# Designing a minibinder for a Methanobrevibacter phage-related protein

The target is a phage-related protein from Methanobrevibacter.

Target sequence: MSNNYLPKKLEIKYSHQIDGTKSIKLLNGTLLVNNPNPELIDINQIDEEKWIEFWDAVEKIGLWDLEEVYESCTLDGGFTWKIEIEYGNREINSYGANMEPKIIMGDKVYSVLEELYKSIEELISLD

Starting binder sequence: QRARRRWGADSPERRAAFLQEIRRLLEGGDLSSLEEALELAREAKAIFRDDDEIDELLVEVYQAVLEARRRQ

Computed backbone of the complex, before any changes:
Amino acid sequence: MSNNYLPKKLEIKYSHQIDGTKSIKLLNGTLLVNNPNPELIDINQIDEEKWIEFWDAVEKIGLWDLEEVYESCTLDGGFTWKIEIEYGNREINSYGANMEPKIIMGDKVYSVLEELYKSIEELISLD
Amino acid sequence: QRARRRWGADSPERRAAFLQEIRRLLEGGDLSSLEEALELAREAKAIFRDDDEIDELLVEVYQAVLEARRRQ
């Protein structure tokens, strides 16, 4: 109740056949981060301001509006991803294989996954 | 220990041995046992990268270590 900026669920995974897997998963108040080495971060070590900046970024990239499934028939050299988040009244459960969601902001096209991982790196950067 | 290396790095028997030993150390409860459990859990995570049971146990041990260190 007192920390309404904290998620109830957070799991983001990206797996590439050649480049390997990176992920962040919230387990019982601890973030288990693989990028590529495992790190453990107590959710409360991350400042409220960083959480708010993260949720603002999530809103701006249109994460809450993703389709449930993104799939392509291309199987060679492929990748998969999964996003499962529950934050306040927002919920997303989205998955893909060999197809990534894109969003248009102004005259530029952005990869939702790339922007999400940039935001994660800023979130977990404990300086 | 060497005999188990002949069966592969990620065999079911090796996984079970990691889980059993980590849980035994976790039950010990003292800081020395808990820190050893954490070291083994990190090693198991490096071998069994996408394993929910190992992920959960790693976090449990990590939290136990933090609590035990806080009491020091």

All structures and effects on binding here are computed rather than measured, so they may be mistaken.

## Binder helices 3 and 1

Round 1. The starting binder is the first template, the design that a swap is made in and compared with. What does V59H, in helix 3, do?

Prediction: The modelled interface deteriorates sharply. V59 rests against the target's L27 and T30, whereas the histidine variant cannot be placed reliably on the target. This patch probably suits a compact, nonpolar side chain better than a larger, polar ring. V59 stays.

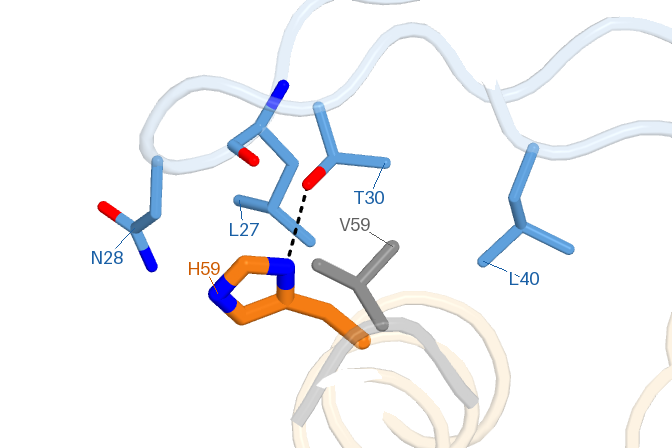
V59H is shown with the old side chain in gray, the new one in orange and target residues L27, N28, T30 and L40 in blue. Throughout, dashed lines are the polar contacts of just the one model drawn; the discussion ignores those that don't recur across predictions.

Round 2. How does the design respond to L25F, in helix 1?

Prediction: The modelled interface is essentially unchanged. Neither leucine nor phenylalanine keeps up any contact with the target here, so the added aromatic surface apparently has nothing to offer it. The template keeps L25.

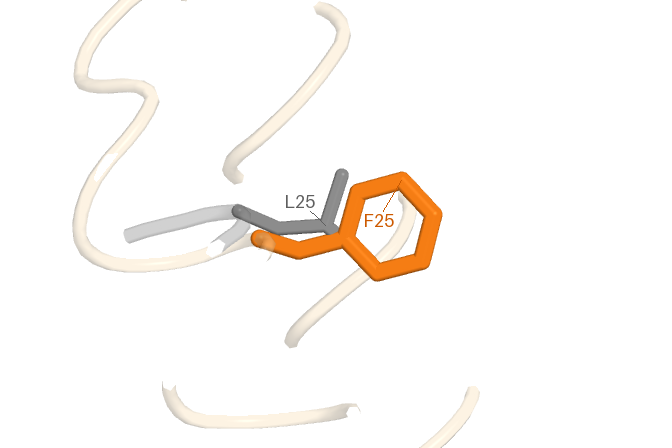
L25F is shown with no target residue near enough to draw.

Round 3. D55E lengthens an acidic side chain in helix 3 by one carbon. What follows?

Prediction: The modelled interface deteriorates. Like D55, E55 forms a salt bridge with target K25 and lies against target L32, so the contacts do not explain the difference. Possibly the longer, more flexible side chain is costlier to hold in the same place. D55 is retained.

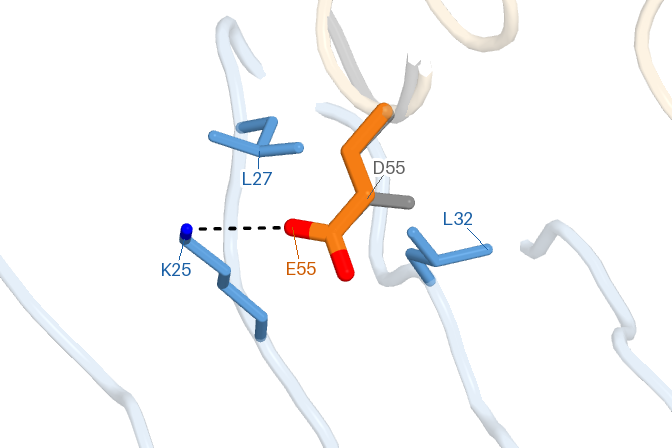
D55E appears beside target K25, L27 and L32.

Round 4. What happens when Q63Y puts an aromatic ring in place of an amide in helix 3?

Prediction: There is a large deterioration in the modelled interface. Q63 hydrogen-bonds to the target's N28 and T30, including the backbone of N28. With tyrosine, no dependable bound arrangement emerges. The rigid ring may be too bulky to sit beside the target loop that carries N28. The swap is dropped.

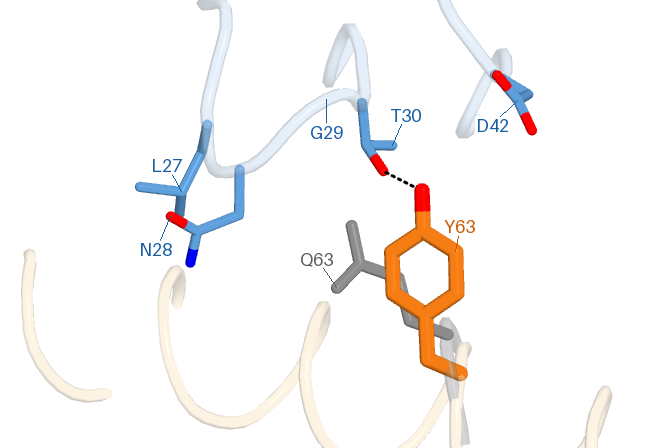
Q63Y is drawn with target L27, N28, G29, T30 and D42.

Round 5. How does tyrosine fare earlier in helix 3, as D55Y?

Prediction: The modelled interface deteriorates severely. Aspartate pairs with target K25 while fitting against target L32, but the variant's position on the target is uncertain. Tyrosine removes the charge and adds bulk, and either could be responsible. The template keeps D55.

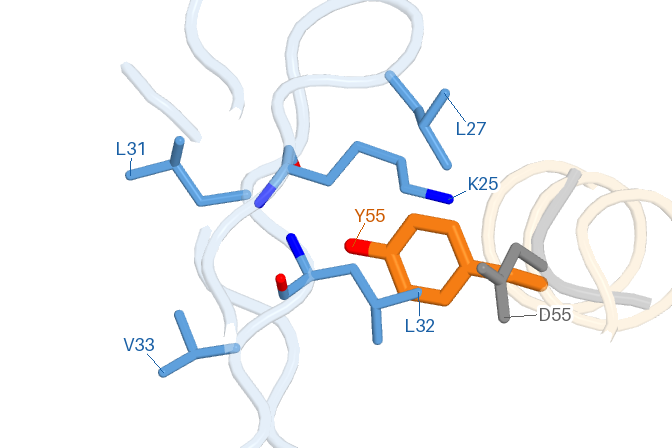
The D55Y variant is laid onto the earlier design's pose, near target K25, L27 and L32.

## Helix 2 and the loop that follows it

Round 6. R49P changes the loop between binder helices 2 and 3. What is its effect?

Prediction: The modelled interface improves. R49 has no lasting contact with the target, and P49 only grazes target N34, which seems too little to account for the gain. Because proline restricts the backbone, it may steady the loop and help position the neighbouring binder D50, which pairs with target K13. The template now carries P49.

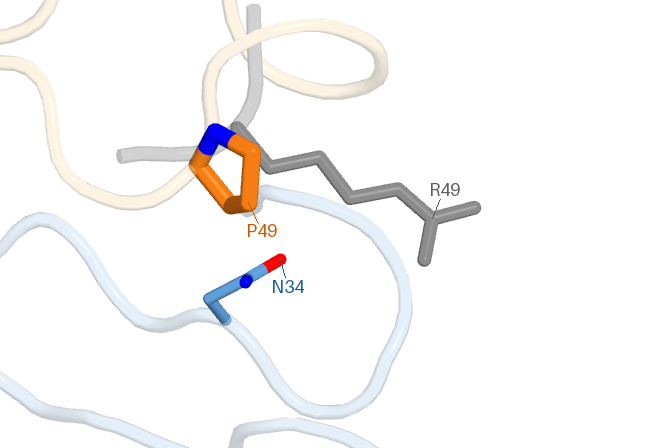
R49P is shown next to target N34.

Round 7. What comes of reversing a charge in helix 2 with E35R?

Prediction: The modelled interface holds about level. Neither side chain engages the target consistently. Elsewhere, binder R42 loses a hydrogen bond to the backbone of target P38, and the lack of a clear cost suggests that this bond matters little. E35 remains.

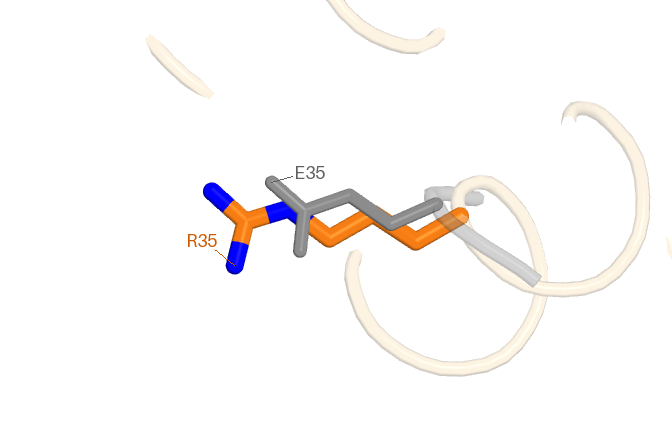
E35R is shown without target residues, as none lies close enough.

## The target-facing side of helix 3

Round 8. Y62R trades an aromatic side chain for a positively charged one. How does the design fare?

Prediction: The modelled interface deteriorates greatly. Y62 lies against target T30 and L40 and hydrogen-bonds to the L40 backbone. R62 still meets L40 and gains a salt bridge with target D42, but gives up the T30 contact and the hydrogen bond. Binder R42 also loses its bond to the backbone of target P38. A new charge pair apparently cannot replace the fit of tyrosine, so Y62 stays.

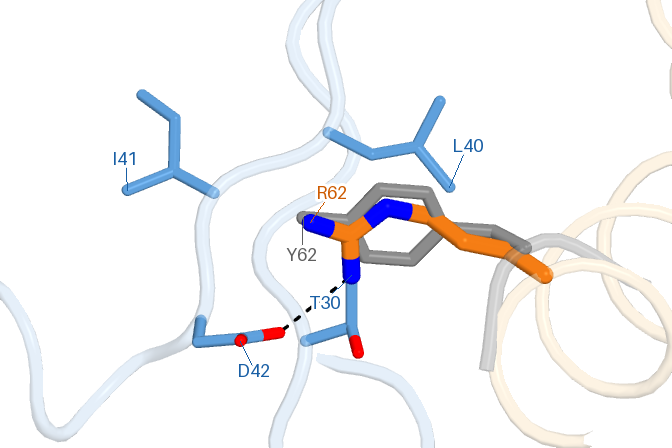
Y62R appears with target T30, L40, I41 and D42.

Round 9. What does a branched, nonpolar side chain do in D55I?

Prediction: This swap makes the modelled interface deteriorate steeply. In principle, isoleucine could lie against target L32 as aspartate does, but it cannot pair with target K25, and the variant finds no convincing placement. Isoleucine is much smaller than tyrosine, so bulk alone is unlikely to explain the results here, and the charge probably matters. The template is unaltered.

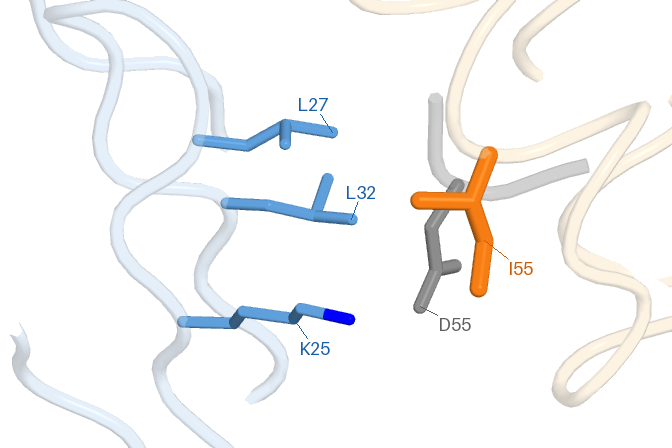
D55I is drawn alongside target K25, L27 and L32.

Round 10. Q63L replaces an amide with a nonpolar group of similar size. What is the result?

Prediction: The modelled interface stays much the same. The hydrogen bonds from Q63 to target N28 and T30 give way to glancing contacts. Elsewhere, binder V59 gains contact with target L32, binder D52 comes near the like-charged target E11, and binder R42 loses its bond to target P38.

These shifts may offset one another, but the glutamine's hydrogen bonds look dispensable. That makes size or shape the likelier trouble with tyrosine in round 4. With no clear gain, the template keeps Q63.

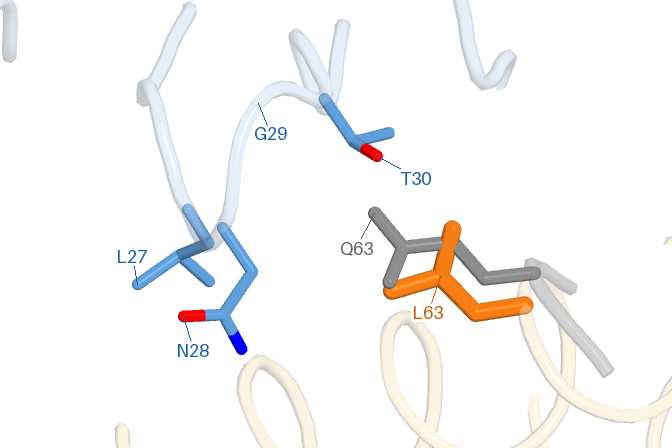
Q63L is shown with target L27, N28, G29 and T30.

## Along helices 2 and 1

Round 11. What happens when A46R adds a long, basic side chain to helix 2?

Prediction: The swap improves the modelled interface. Neither A46 nor R46 makes a persistent contact with the target, so the contacts leave the gain unexplained. An effect on the binder's own shape or charge distribution is possible. R46 joins P49 in the template.

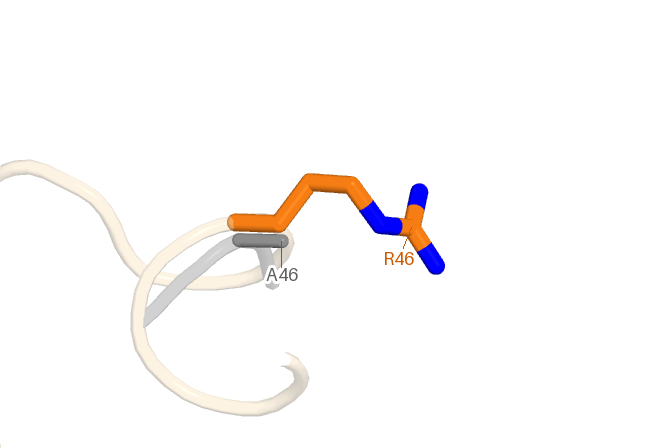
A46R is pictured with no target residue within drawing range.

Round 12. G28A adds a methyl group in helix 1. What difference does it make?

Prediction: Little changes in the modelled interface. Alanine generally favors a helix more than glycine does, but neither residue stays in touch with the target here, and any local stiffening brings no evident benefit. G28 is kept.

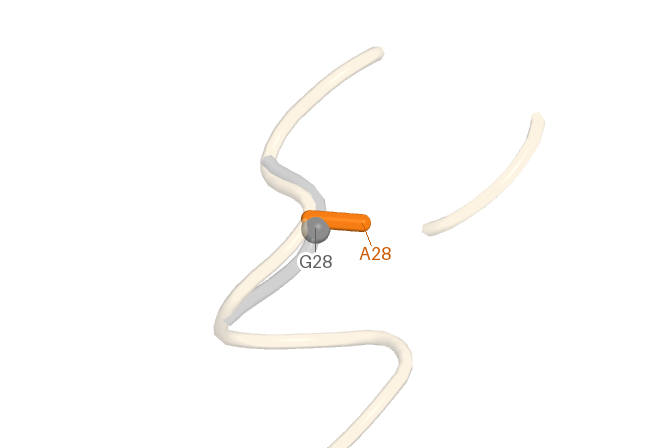
G28A is shown, with the target too distant for any of its residues to be drawn.

## Charged side chains around the binder's loop

Round 13. How does D52Y, near the start of helix 3, affect the design?

Prediction: The modelled interface deteriorates. D52 forms a salt bridge with target K25, while Y52 merely brushes target K25 and L27. Binder R46 gains contact with target P38, and binder Y62 gains a hydrogen bond to the backbone of target D42. These additions apparently do not make up for removing an acid beside the lysine. D52 stays.

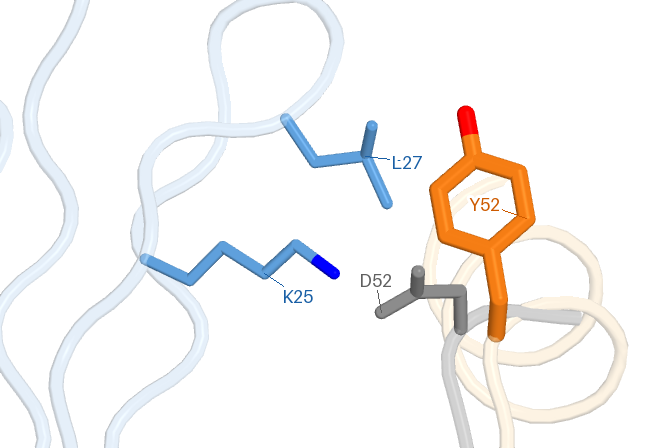
D52Y appears near target K25 and L27.

Round 14. R42K exchanges one basic residue for another in helix 2. What follows?

Prediction: An improvement appears in the modelled interface. R42 leans on target P38 and hydrogen-bonds to its backbone, whereas K42 keeps only the packing. The contacts alone do not explain why this is better, although the slimmer lysine may fit more easily against the proline ring. As in round 7, the hydrogen bond seems expendable. The template takes on K42.

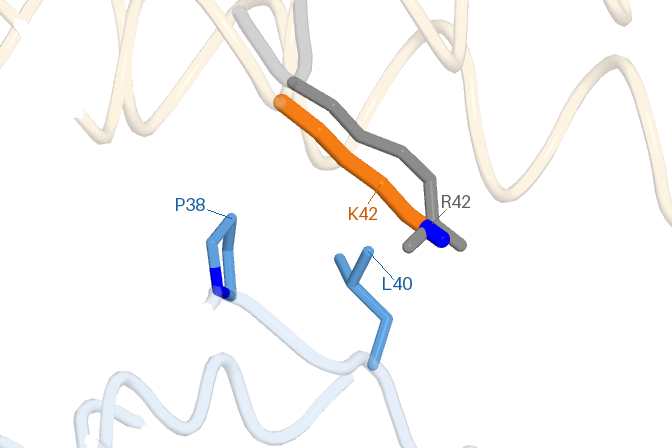
R42K is drawn with target P38 and L40.

Round 15. What about the opposite exchange one turn along the helix, K45R?

Prediction: Here the modelled interface deteriorates sharply. K45 lies against target N34 and P38. R45 instead meets target L32 and hydrogen-bonds to N34, while binder Q63 loses a hydrogen bond to target N28. The charge is the same, so shape is the likely cause: the broad tip of arginine may draw it away from P38 and shift the binder. K45 is retained.

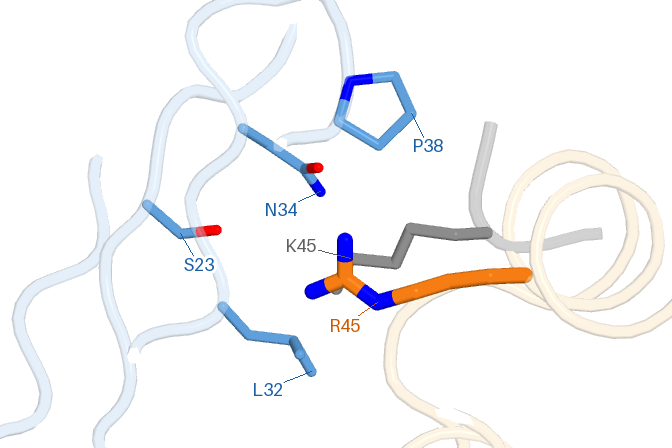
K45R is shown among target S23, L32, N34 and P38.

Round 16. D50G removes a side chain from the loop itself. How does the design respond?

Prediction: The result is a deterioration of the modelled interface. D50 makes a salt bridge with target K13, and glycine offers no stable contact in its place. Losing that pairing is the simplest explanation, though glycine may also loosen the loop. The template keeps D50.

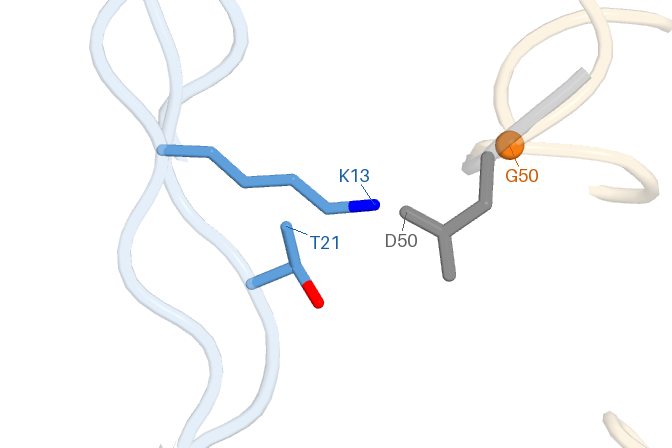
D50G appears with target K13 and T21.

## Helix 3 against the target's strands

Round 17. What does tryptophan bring in D55W?

Prediction: The modelled interface deteriorates heavily. With aspartate's salt bridge to target K25 and its fit against target L32 no longer available, the binder has no well-defined seat on the target. Taken with glutamate, tyrosine and isoleucine, this suggests that the site prefers a side chain that is both acidic and short. D55 remains.

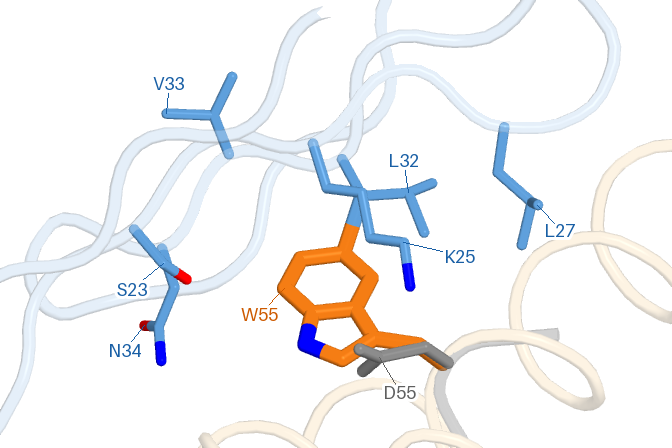
D55W is drawn with target residues including K25, L27, L32 and N34.

Round 18. Y62T keeps a hydroxyl group but puts it on a much smaller side chain. What happens?

Prediction: The modelled interface deteriorates by a wide margin. T62 still touches target L40, but lacks tyrosine's contact with target T30 and its hydrogen bond to the L40 backbone. Binder Q63 also loses a hydrogen bond to target N28, and binder D52 approaches the like-charged target E11. Both replacements of Y62 preserve some L40 packing, so the ring's breadth and the reach of its hydroxyl probably matter. Y62 stays.

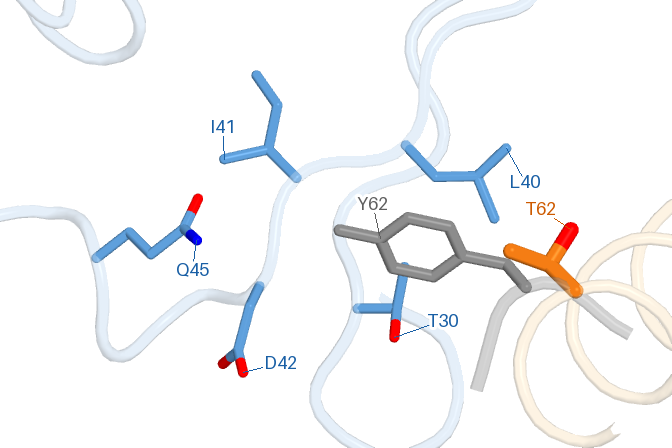
Y62T is shown beside target T30, L40, I41, D42 and Q45.

Round 19. What is the effect of lengthening the acid in D52E?

Prediction: The modelled interface is about as good as before. The salt bridge with target K25 dwindles to a faint contact, and binder Q63 loses a hydrogen bond to target N28. Tyrosine also loses this bridge but fares worse, so a negative charge near K25 may be enough without a close pairing. The swap is not carried forward.

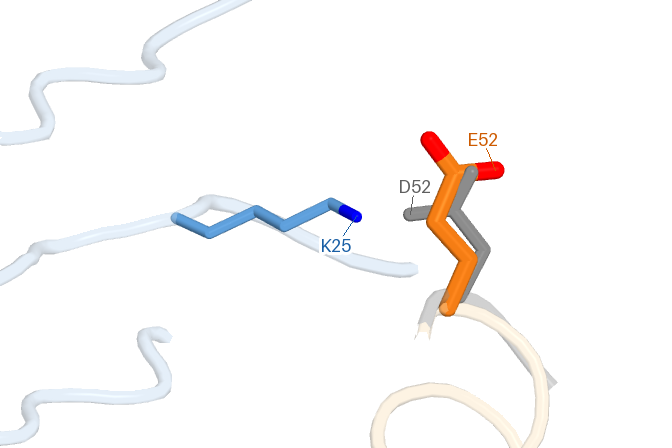
D52E appears next to target K25.

## The whole interface

The best design carries R42K, A46R and R49P, and its modelled interface is greatly improved over the start and confidently predicted.

Final binder sequence: QRARRRWGADSPERRAAFLQEIRRLLEGGDLSSLEEALELAKEAKRIFPDDDEIDELLVEVYQAVLEARRRQ

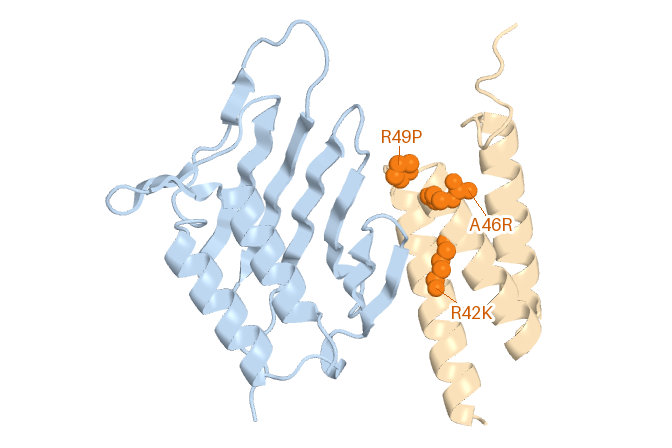
The final complex has the target in pale blue, the binder in pale orange and the side chains that differ from the start as orange spheres.

The predictions favor a binder that lays helix 3 across the target's strands. Binder V59 supplies a compact, nonpolar side chain for target L27 and T30. Binder Y62 supplies a ring that spans target T30 and L40, along with a hydrogen bond to the L40 backbone. Binder L58 rests on target L32 and L40, though no swap tests it. At binder position 63, beside target N28 and T30, medium size seems to count for more than polarity.

The target's lysines are predicted to prefer acidic partners. Target K25 is best served by aspartate at binder position 55 and either acid at 52, while target K13 pairs with binder D50. Around target P38, lysine is favored over arginine at binder positions 42 and 45. Binder R46 and P49 help with little or no direct contact, presumably by indirect means.

The predictions weigh against removing the acids at binder positions 50, 52 and 55, placing histidine at 59 or tyrosine at 63, and giving up Y62, even in exchange for a new salt bridge.